# Minibinder design against Hypocrea atroviridis enoyl-CoA hydratase

Target, enoyl-CoA hydratase from Hypocrea atroviridis: MSNLPQPVIATVSSPARGIANEFLAACDMRFTSMNARISNFEVTLGLHPGAGGVAWMPLHIGRARALEFMLTGNDLDPETAEKYDYVNKVFNTPDEMHDYVDRLAERIALFPLAGISSIKRSVTDTIQPKLEQIALEGAE

Starting minibinder: QRLVIKARLRKNVLIFDIEFDDDDDDDDDDDDDDYEIISAAFAAIIAFSSGKISAEEVAELVNEANQ

Here is the predicted structure of the unmutated complex.
Amino acid sequence: MSNLPQPVIATVSSPARGIANEFLAACDMRFTSMNARISNFEVTLGLHPGAGGVAWMPLHIGRARALEFMLTGNDLDPETAEKYDYVNKVFNTPDEMHDYVDRLAERIALFPLAGISSIKRSVTDTIQPKLEQIALEGAE
Amino acid sequence: QRLVIKARLRKNVLIFDIEFDDDDDDDDDDDDDDYEIISAAFAAIIAFSSGKISAEEVAELVNEANQ
């Protein structure tokens, strides 16, 4: 998703279990309502090469917090996810979240795609996961 | 309950709304269904990035994967 010219925004209004969280981690921006839960990646290990929630989480929340999250199997509640900068903003209700995201998207859409994609690429190039080896289960 | 990914395109911005839908579900609540929906969403994005489909078609494919 980071390689798309378009910004990619995810919203979460309910529990985001394992595999859904790998999808969230790959998006450019994340927003949640209070009733969301962000669960561990365990069921997503070995999904796609480069899909890469394991690679993205340390970049989003830092190495230490990523290890705590992934090794314990604990969920991230929305307020903790916002505190850790995993999500951009938490909302009390899904309607408030969707309204905010719709307005955000409309404001971004005022600008030509070429300009938007140039900014996205420049930002991404400074933080993109690089040669971190994706752990392959079944190592011989 | 099952994972639902609703996709919207606002001009040049892709939005994915992630929900769990427990109304009138004819499927079981298996994690395998969640995997298929996520895989379909990633596949649509990959096809878009390689020029095979449009951004509108990404949204259509993702929304169709929820059934």

All structures and binding outcomes here were computed, and none was measured.

## The second strand and its neighbours

The first mutant was F16D+D17E, in the binder's second strand. F16 lay against target V8 and F23 and made backbone hydrogen bonds with target I9 and T11, while D17 hydrogen-bonded to target T11 and touched H98. The mutant showed far poorer predicted binding than the starting design. No reliable pose emerged, plausibly because a carboxylate is costly to bury among nonpolar side chains.

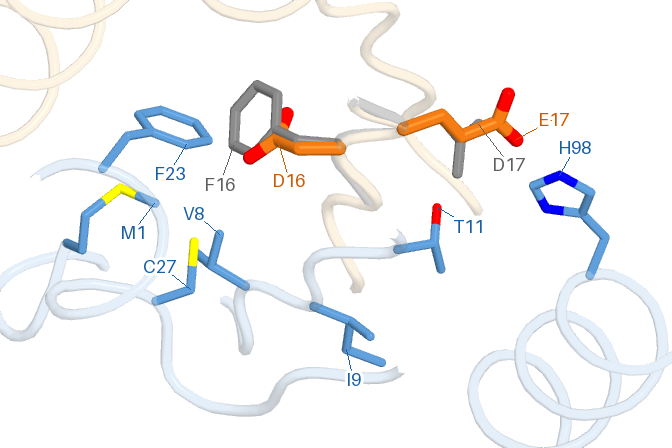
F16D+D17E near target V8, T11, F23 and H98, with old side chains gray, new ones orange and target residues blue. The close-ups each come from a single predicted structure, whose polar contacts are dashed; the description keeps to bonds found in a majority of the models.

K11L+I15P+I45F changed the binder's loop, second strand and helix, where K11 touched target A109, I15 touched V101, and I45 met M1, L4 and F23. For this mutant, predicted affinity declined steeply. The complex could not be modelled with confidence. Proline in mid-strand was a likely culprit, since it distorts sheet geometry.

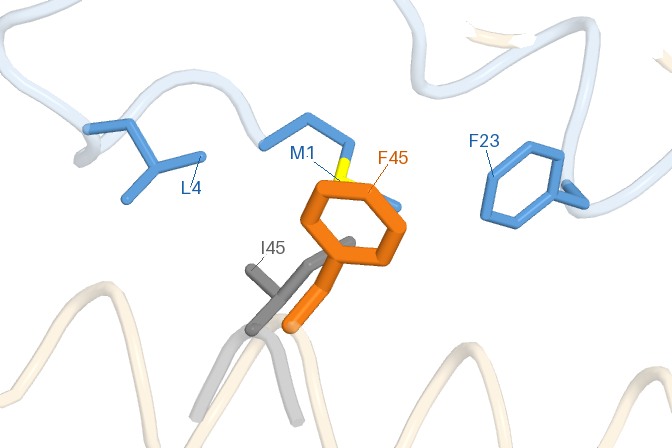
I45F beside target M1, L4 and F23.

F16L+I38F altered two residues near target F23: F16 also touched target V8, and the helix residue I38 also touched target I19 and A20. The predicted effect was to reduce binding. Both new side chains kept their partners, so the contacts did not explain the loss, though the fit may have suffered.

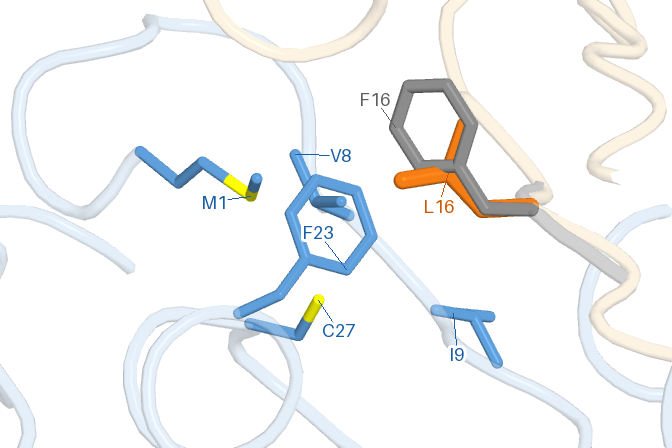
F16L beside target V8 and F23.

L14K+F20I changed both ends of the second strand. L14 paired with the backbone of target P7 and I9 and rested on V8, while F20 hydrogen-bonded through its backbone to target S14 and touched S14 and P15. The mutant was expected to bind far less tightly than the working design, still the starting sequence. It had no dependable pose, perhaps because lysine put a charge against target V8.

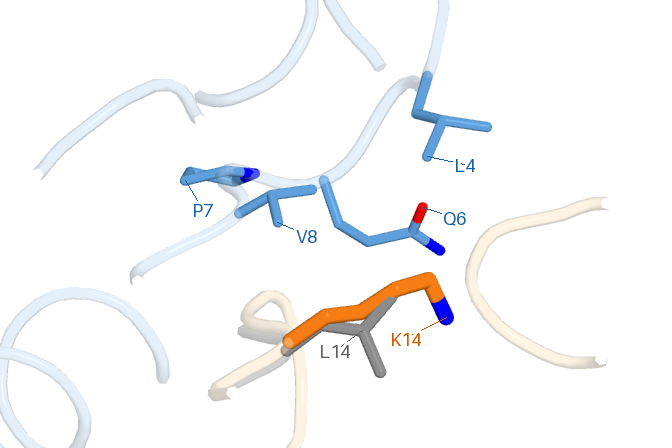
L14K beside target P7 and V8.

## The helix face and the strand ends

F42R replaced a helix residue that touched target M1, F23 and H48. Introduced into the binder, it left predicted affinity about the same, and was not kept. Arginine formed a salt bridge with target E22, which may have offset the lost aromatic packing.

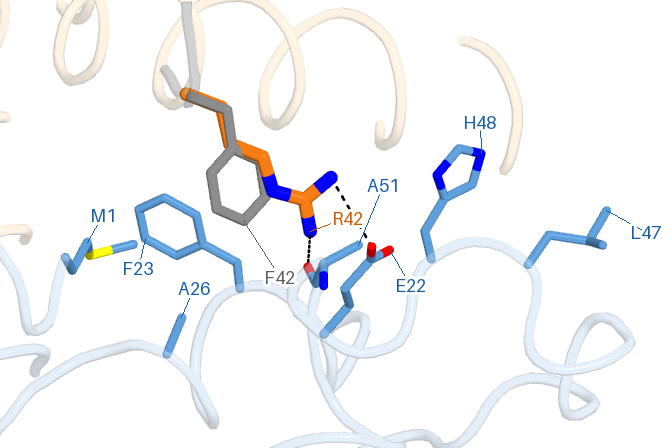
F42R near target E22, F23 and H48.

F20Y+I45L changed the strand residue on target S14 and P15 and the helix residue on target M1, L4 and F23. It produced essentially unaltered predicted binding and was set aside. Y20 kept the packing without the backbone hydrogen bond, and L45 kept target M1 and F23. Both swaps were chemically mild, which probably explained the tolerance.

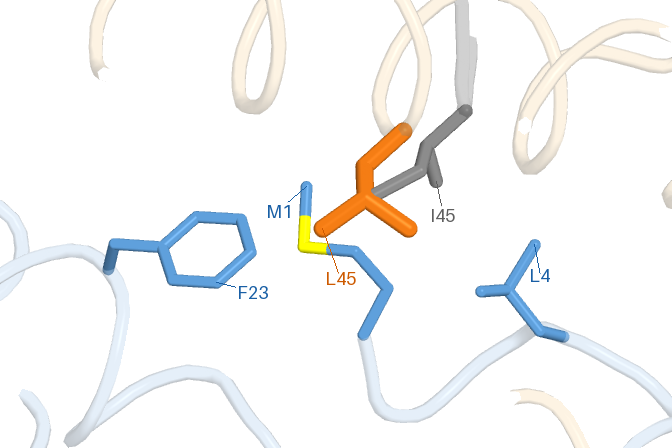
I45L beside target M1, L4 and F23.

In R10Y+K11R+E19T, first-strand R10 had formed salt bridges with target D102 and E106 and touched A105, K11 had touched target A109, and binder E19 had only grazed target S13 and S14. The mutant showed unchanged predicted binding and was not adopted. Y10 lay along target A105, E106 and A109, while the other positions kept their contacts. Packing on this target helix apparently could substitute for the salt bridges.

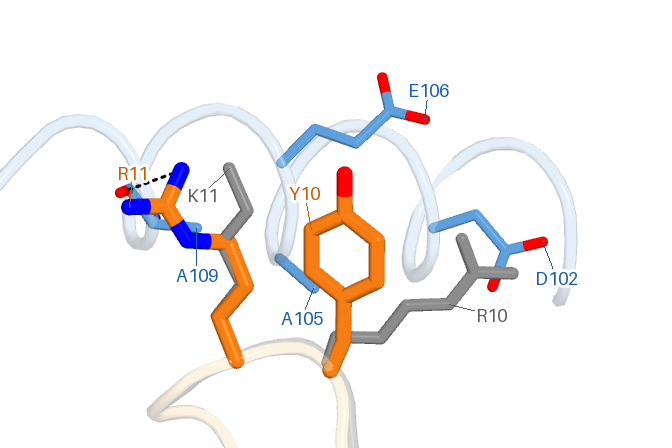
R10Y+K11R near target D102, A105, E106 and A109.

F20P replaced the ring on target S14 and P15, at the residue whose backbone also bonded to S14. For this mutant, predicted affinity improved, and it became the working design. P20 merely touched target S14, so the contacts did not explain the gain. Proline may have stiffened the end of the strand.

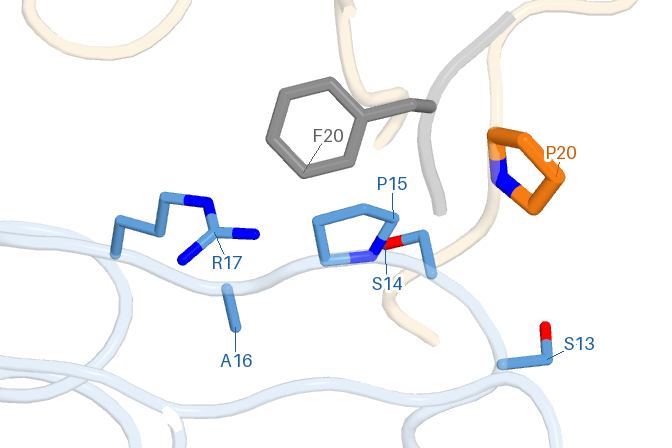
F20P beside target S13, S14 and P15.

## Around target T11, I19 and F23

L3E+F42V changed first-strand L3, which skimmed target S14, P15 and A20, and F42, now on target I19 and F23. Its predicted effect was to reduce binding sharply relative to the working design. E3 touched target S14 and hydrogen-bonded to the G18 backbone, but V42 barely reached the target. Lost helix packing, or the cost of sheltering the new charge, could have been responsible.

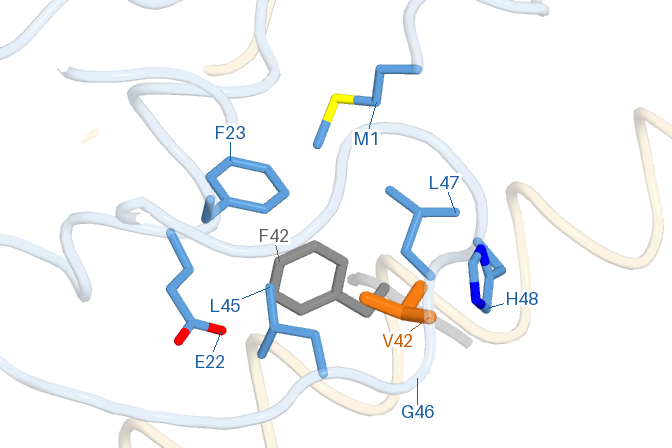
F42V near target F23, L47 and H48.

L3I+D17T changed the same lightly engaged L3, along with D17, which hydrogen-bonded to target T11. The mutant was expected to bind more tightly than the working design, and replaced it. I3 stayed peripheral, while T17 kept the hydrogen bond and touched target H98. Both new residues are β-branched and favor strands, so either may have steadied the sheet.

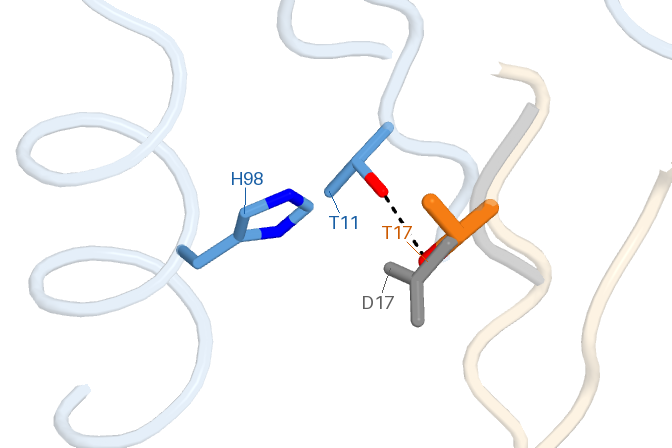
D17T beside target T11 and H98.

A41P+F42E changed adjacent helix residues, A41 on target F23 and F42 on target I19, F23 and H48. Introduced into the binder, the pair severely compromised predicted affinity. Neither new residue held a stable contact, and binder Y35 and I38 lost target I19. Proline probably disrupted the helix, and glutamate may have been repelled by target E22.

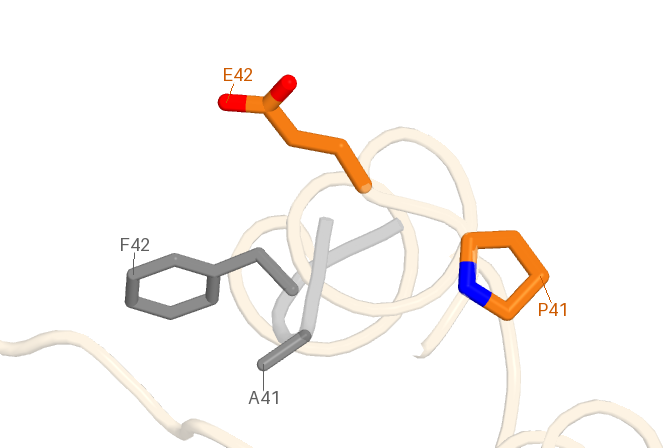
A41P+F42E, with the old binder laid onto the new pose and no target residue close enough to draw.

In V13I+F16M+Y35Q, second-strand V13 had nestled among target P7, I9, A105 and I108, F16 had touched target V8 and F23, and the helix residue Y35 had covered target I19. The swaps produced weaker predicted binding. I13 lost target P7 and I9 while gaining Q6, M16 lost target V8, and Q35 made no lasting contact. The nonpolar packing seemed to have thinned at each site.

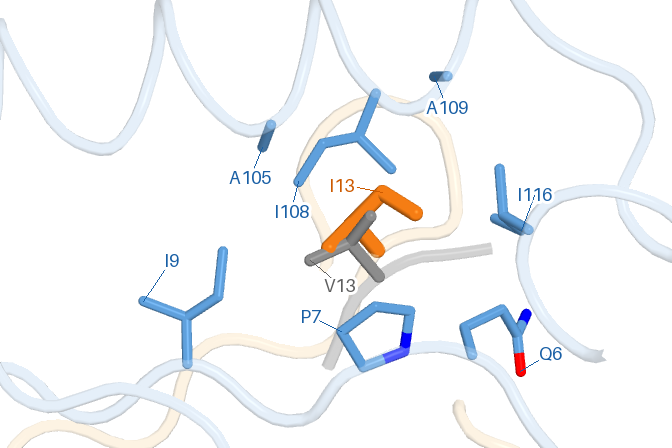
V13I among target P7, I9, A105 and I108.

I5Y+I18E changed first-strand I5, on target F23, and second-strand I18, which touched target L24 and paired with the backbone of T11 and S13. The mutant showed far poorer predicted binding. Both new residues hydrogen-bonded to the backbone of target I19, but the pose shifted and the binder's helix lost packing on target I19 and A20. The polar bonds apparently did not repay the lost hydrophobic contact.

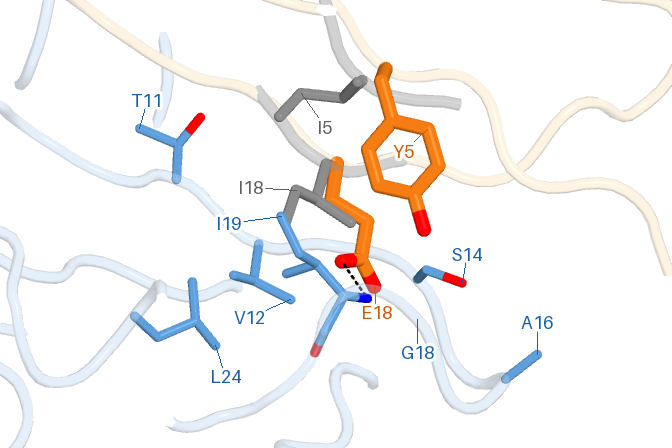
I5Y+I18E near target G18, I19 and L24.

V13F+F16L+T17S changed V13 in its pocket between the target's strand and helix, F16 on target V8 and F23, and T17 on target T11 and H98. For this mutant, predicted affinity declined greatly. F13 touched only target A105 and A109, suggesting that the ring was too large for the pocket. L16 kept its partners, while S17 held target T11 but lost H98.

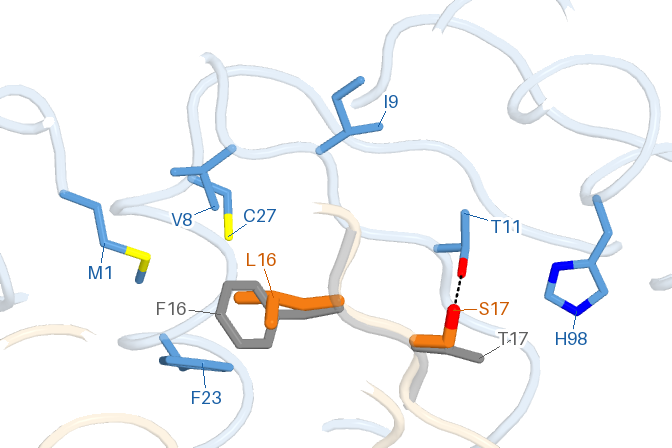
F16L+T17S near target V8, T11, F23 and H98.

F16A+F42H replaced two rings on target F23, with F16 also touching target V8 and F42 also touching I19 and H48. The predicted effect was a large reduction in binding. A16 kept the backbone pairing but lost target V8, and H42 had no steady partner. Strand pairing seemed insufficient without the surrounding packing.

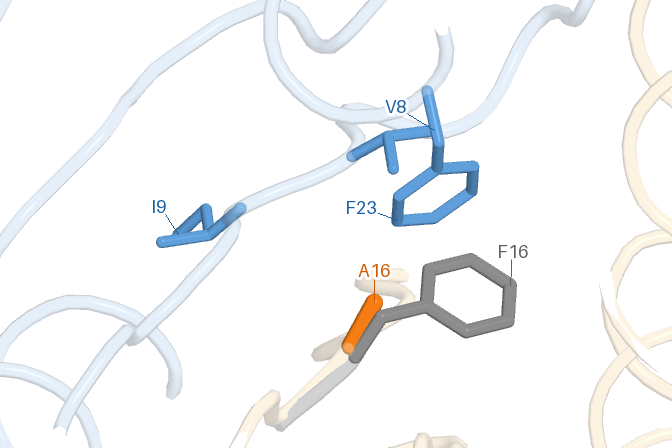
F16A beside target V8, I9 and F23.

## The target's N-terminal segment and the adjoining patch

S49E changed a helix residue that only brushed target L4. The mutant was expected to bind about as well as the working design, and was not kept. E49 rested on target L4 and hydrogen-bonded to the M1 backbone. Such contacts with a presumably flexible chain end may have been worth little.

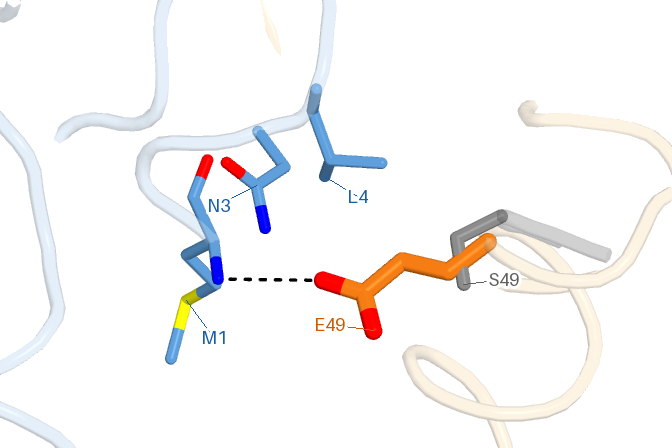
S49E near target M1, N3 and L4.

F16L+I38V+F42I shrank three residues around target F23: F16 also touched target V8, I38 touched I19 and A20, and F42 touched I19 and H48. Introduced together, the swaps badly compromised predicted affinity. L16 and V38 kept their partners, while I42 touched target F23 and L47. The smaller side chains probably filled the interface less completely.

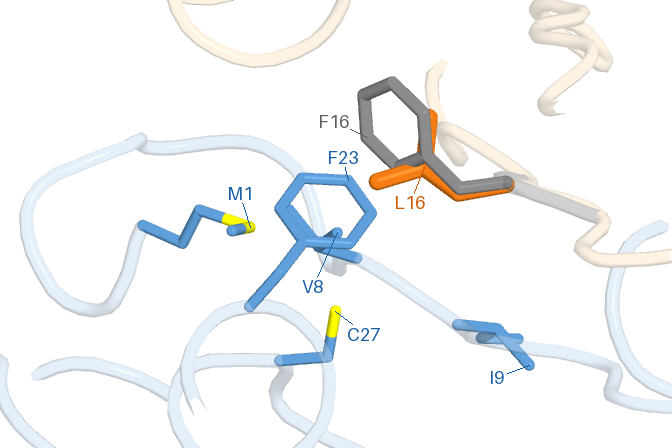
F16L near target V8, I9 and F23.

In L14F+I45L+S49E, L14 had rested on target V8 and paired with P7 and I9, I45 had touched target M1 and F23, and S49 had grazed target L4. The combination produced tighter predicted binding and became the working design. F14 kept the pairing and reached target Q6 as well as V8, L45 kept its partners, and E49 lay on target L4. Binder R10 also gained a salt bridge with target E106. Because the helix swaps had appeared in neutral mutants, the broader ring at 14 was the likeliest contributor, though it was never tried alone.

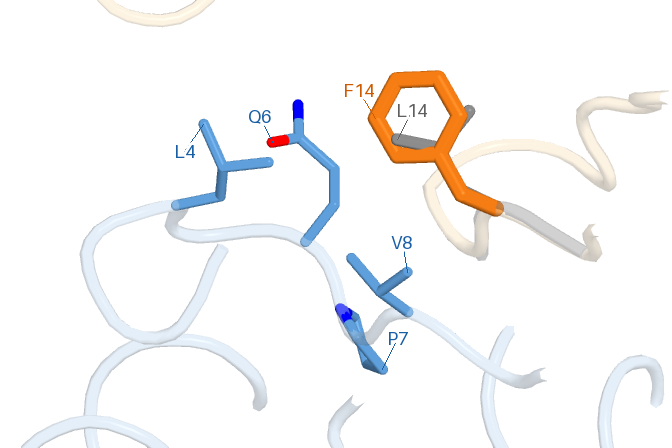
L14F beside target Q6, P7 and V8.

## What the target wants from a binder

The best design carried L3I+L14F+D17T+F20P+I45L+S49E. It had a confidently modelled interface and was predicted to bind far better than the start.

Final sequence: QRIVIKARLRKNVFIFTIEPDDDDDDDDDDDDDDYEIISAAFAALIAFESGKISAEEVAELVNEANQ

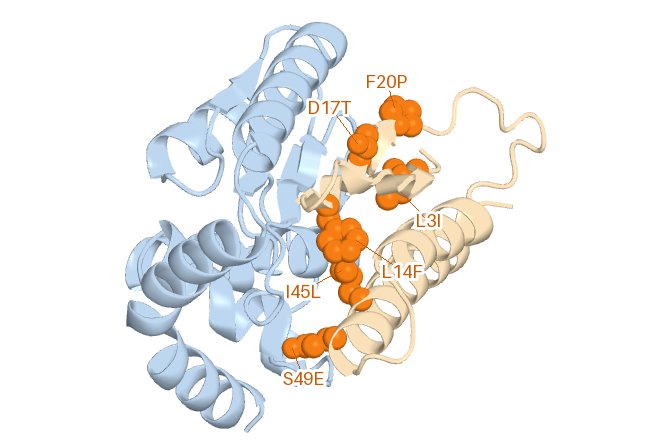
The final complex, with the target pale blue, the binder pale orange and side chains that differ from the start as orange spheres.

The predictions favored a binder strand whose residues 14, 16 and 18 paired with the target backbone from P7 to S13. Its preferred side chains were a compact valine at 13 for the pocket by target I9 and I108, phenylalanines at 14 and 16 over target V8, threonine at 17 beside target T11, isoleucine at 18 on target L24, and proline at the strand's end, position 20. Every mutant that replaced F16 was predicted to bind worse, although each carried other swaps too.

They also favored nonpolar cover for target I19, A20 and F23, supplied by binder I5, Y35, I38, A41, F42 and L45. Position 42 tolerated an arginine that reached target E22, whereas mutants with shorter side chains there fared badly. Toward the edges there was more freedom: position 10 accepted arginine or tyrosine against the target helix, and 49 accepted serine or glutamate.

The features to avoid, inferred from combined swaps, were charges at binder positions 14, 16 and 18, proline within the pairing strand or the helix, extra bulk at 13, and smaller side chains around target F23. New hydrogen bonds alone were a poor guide to better predicted binding.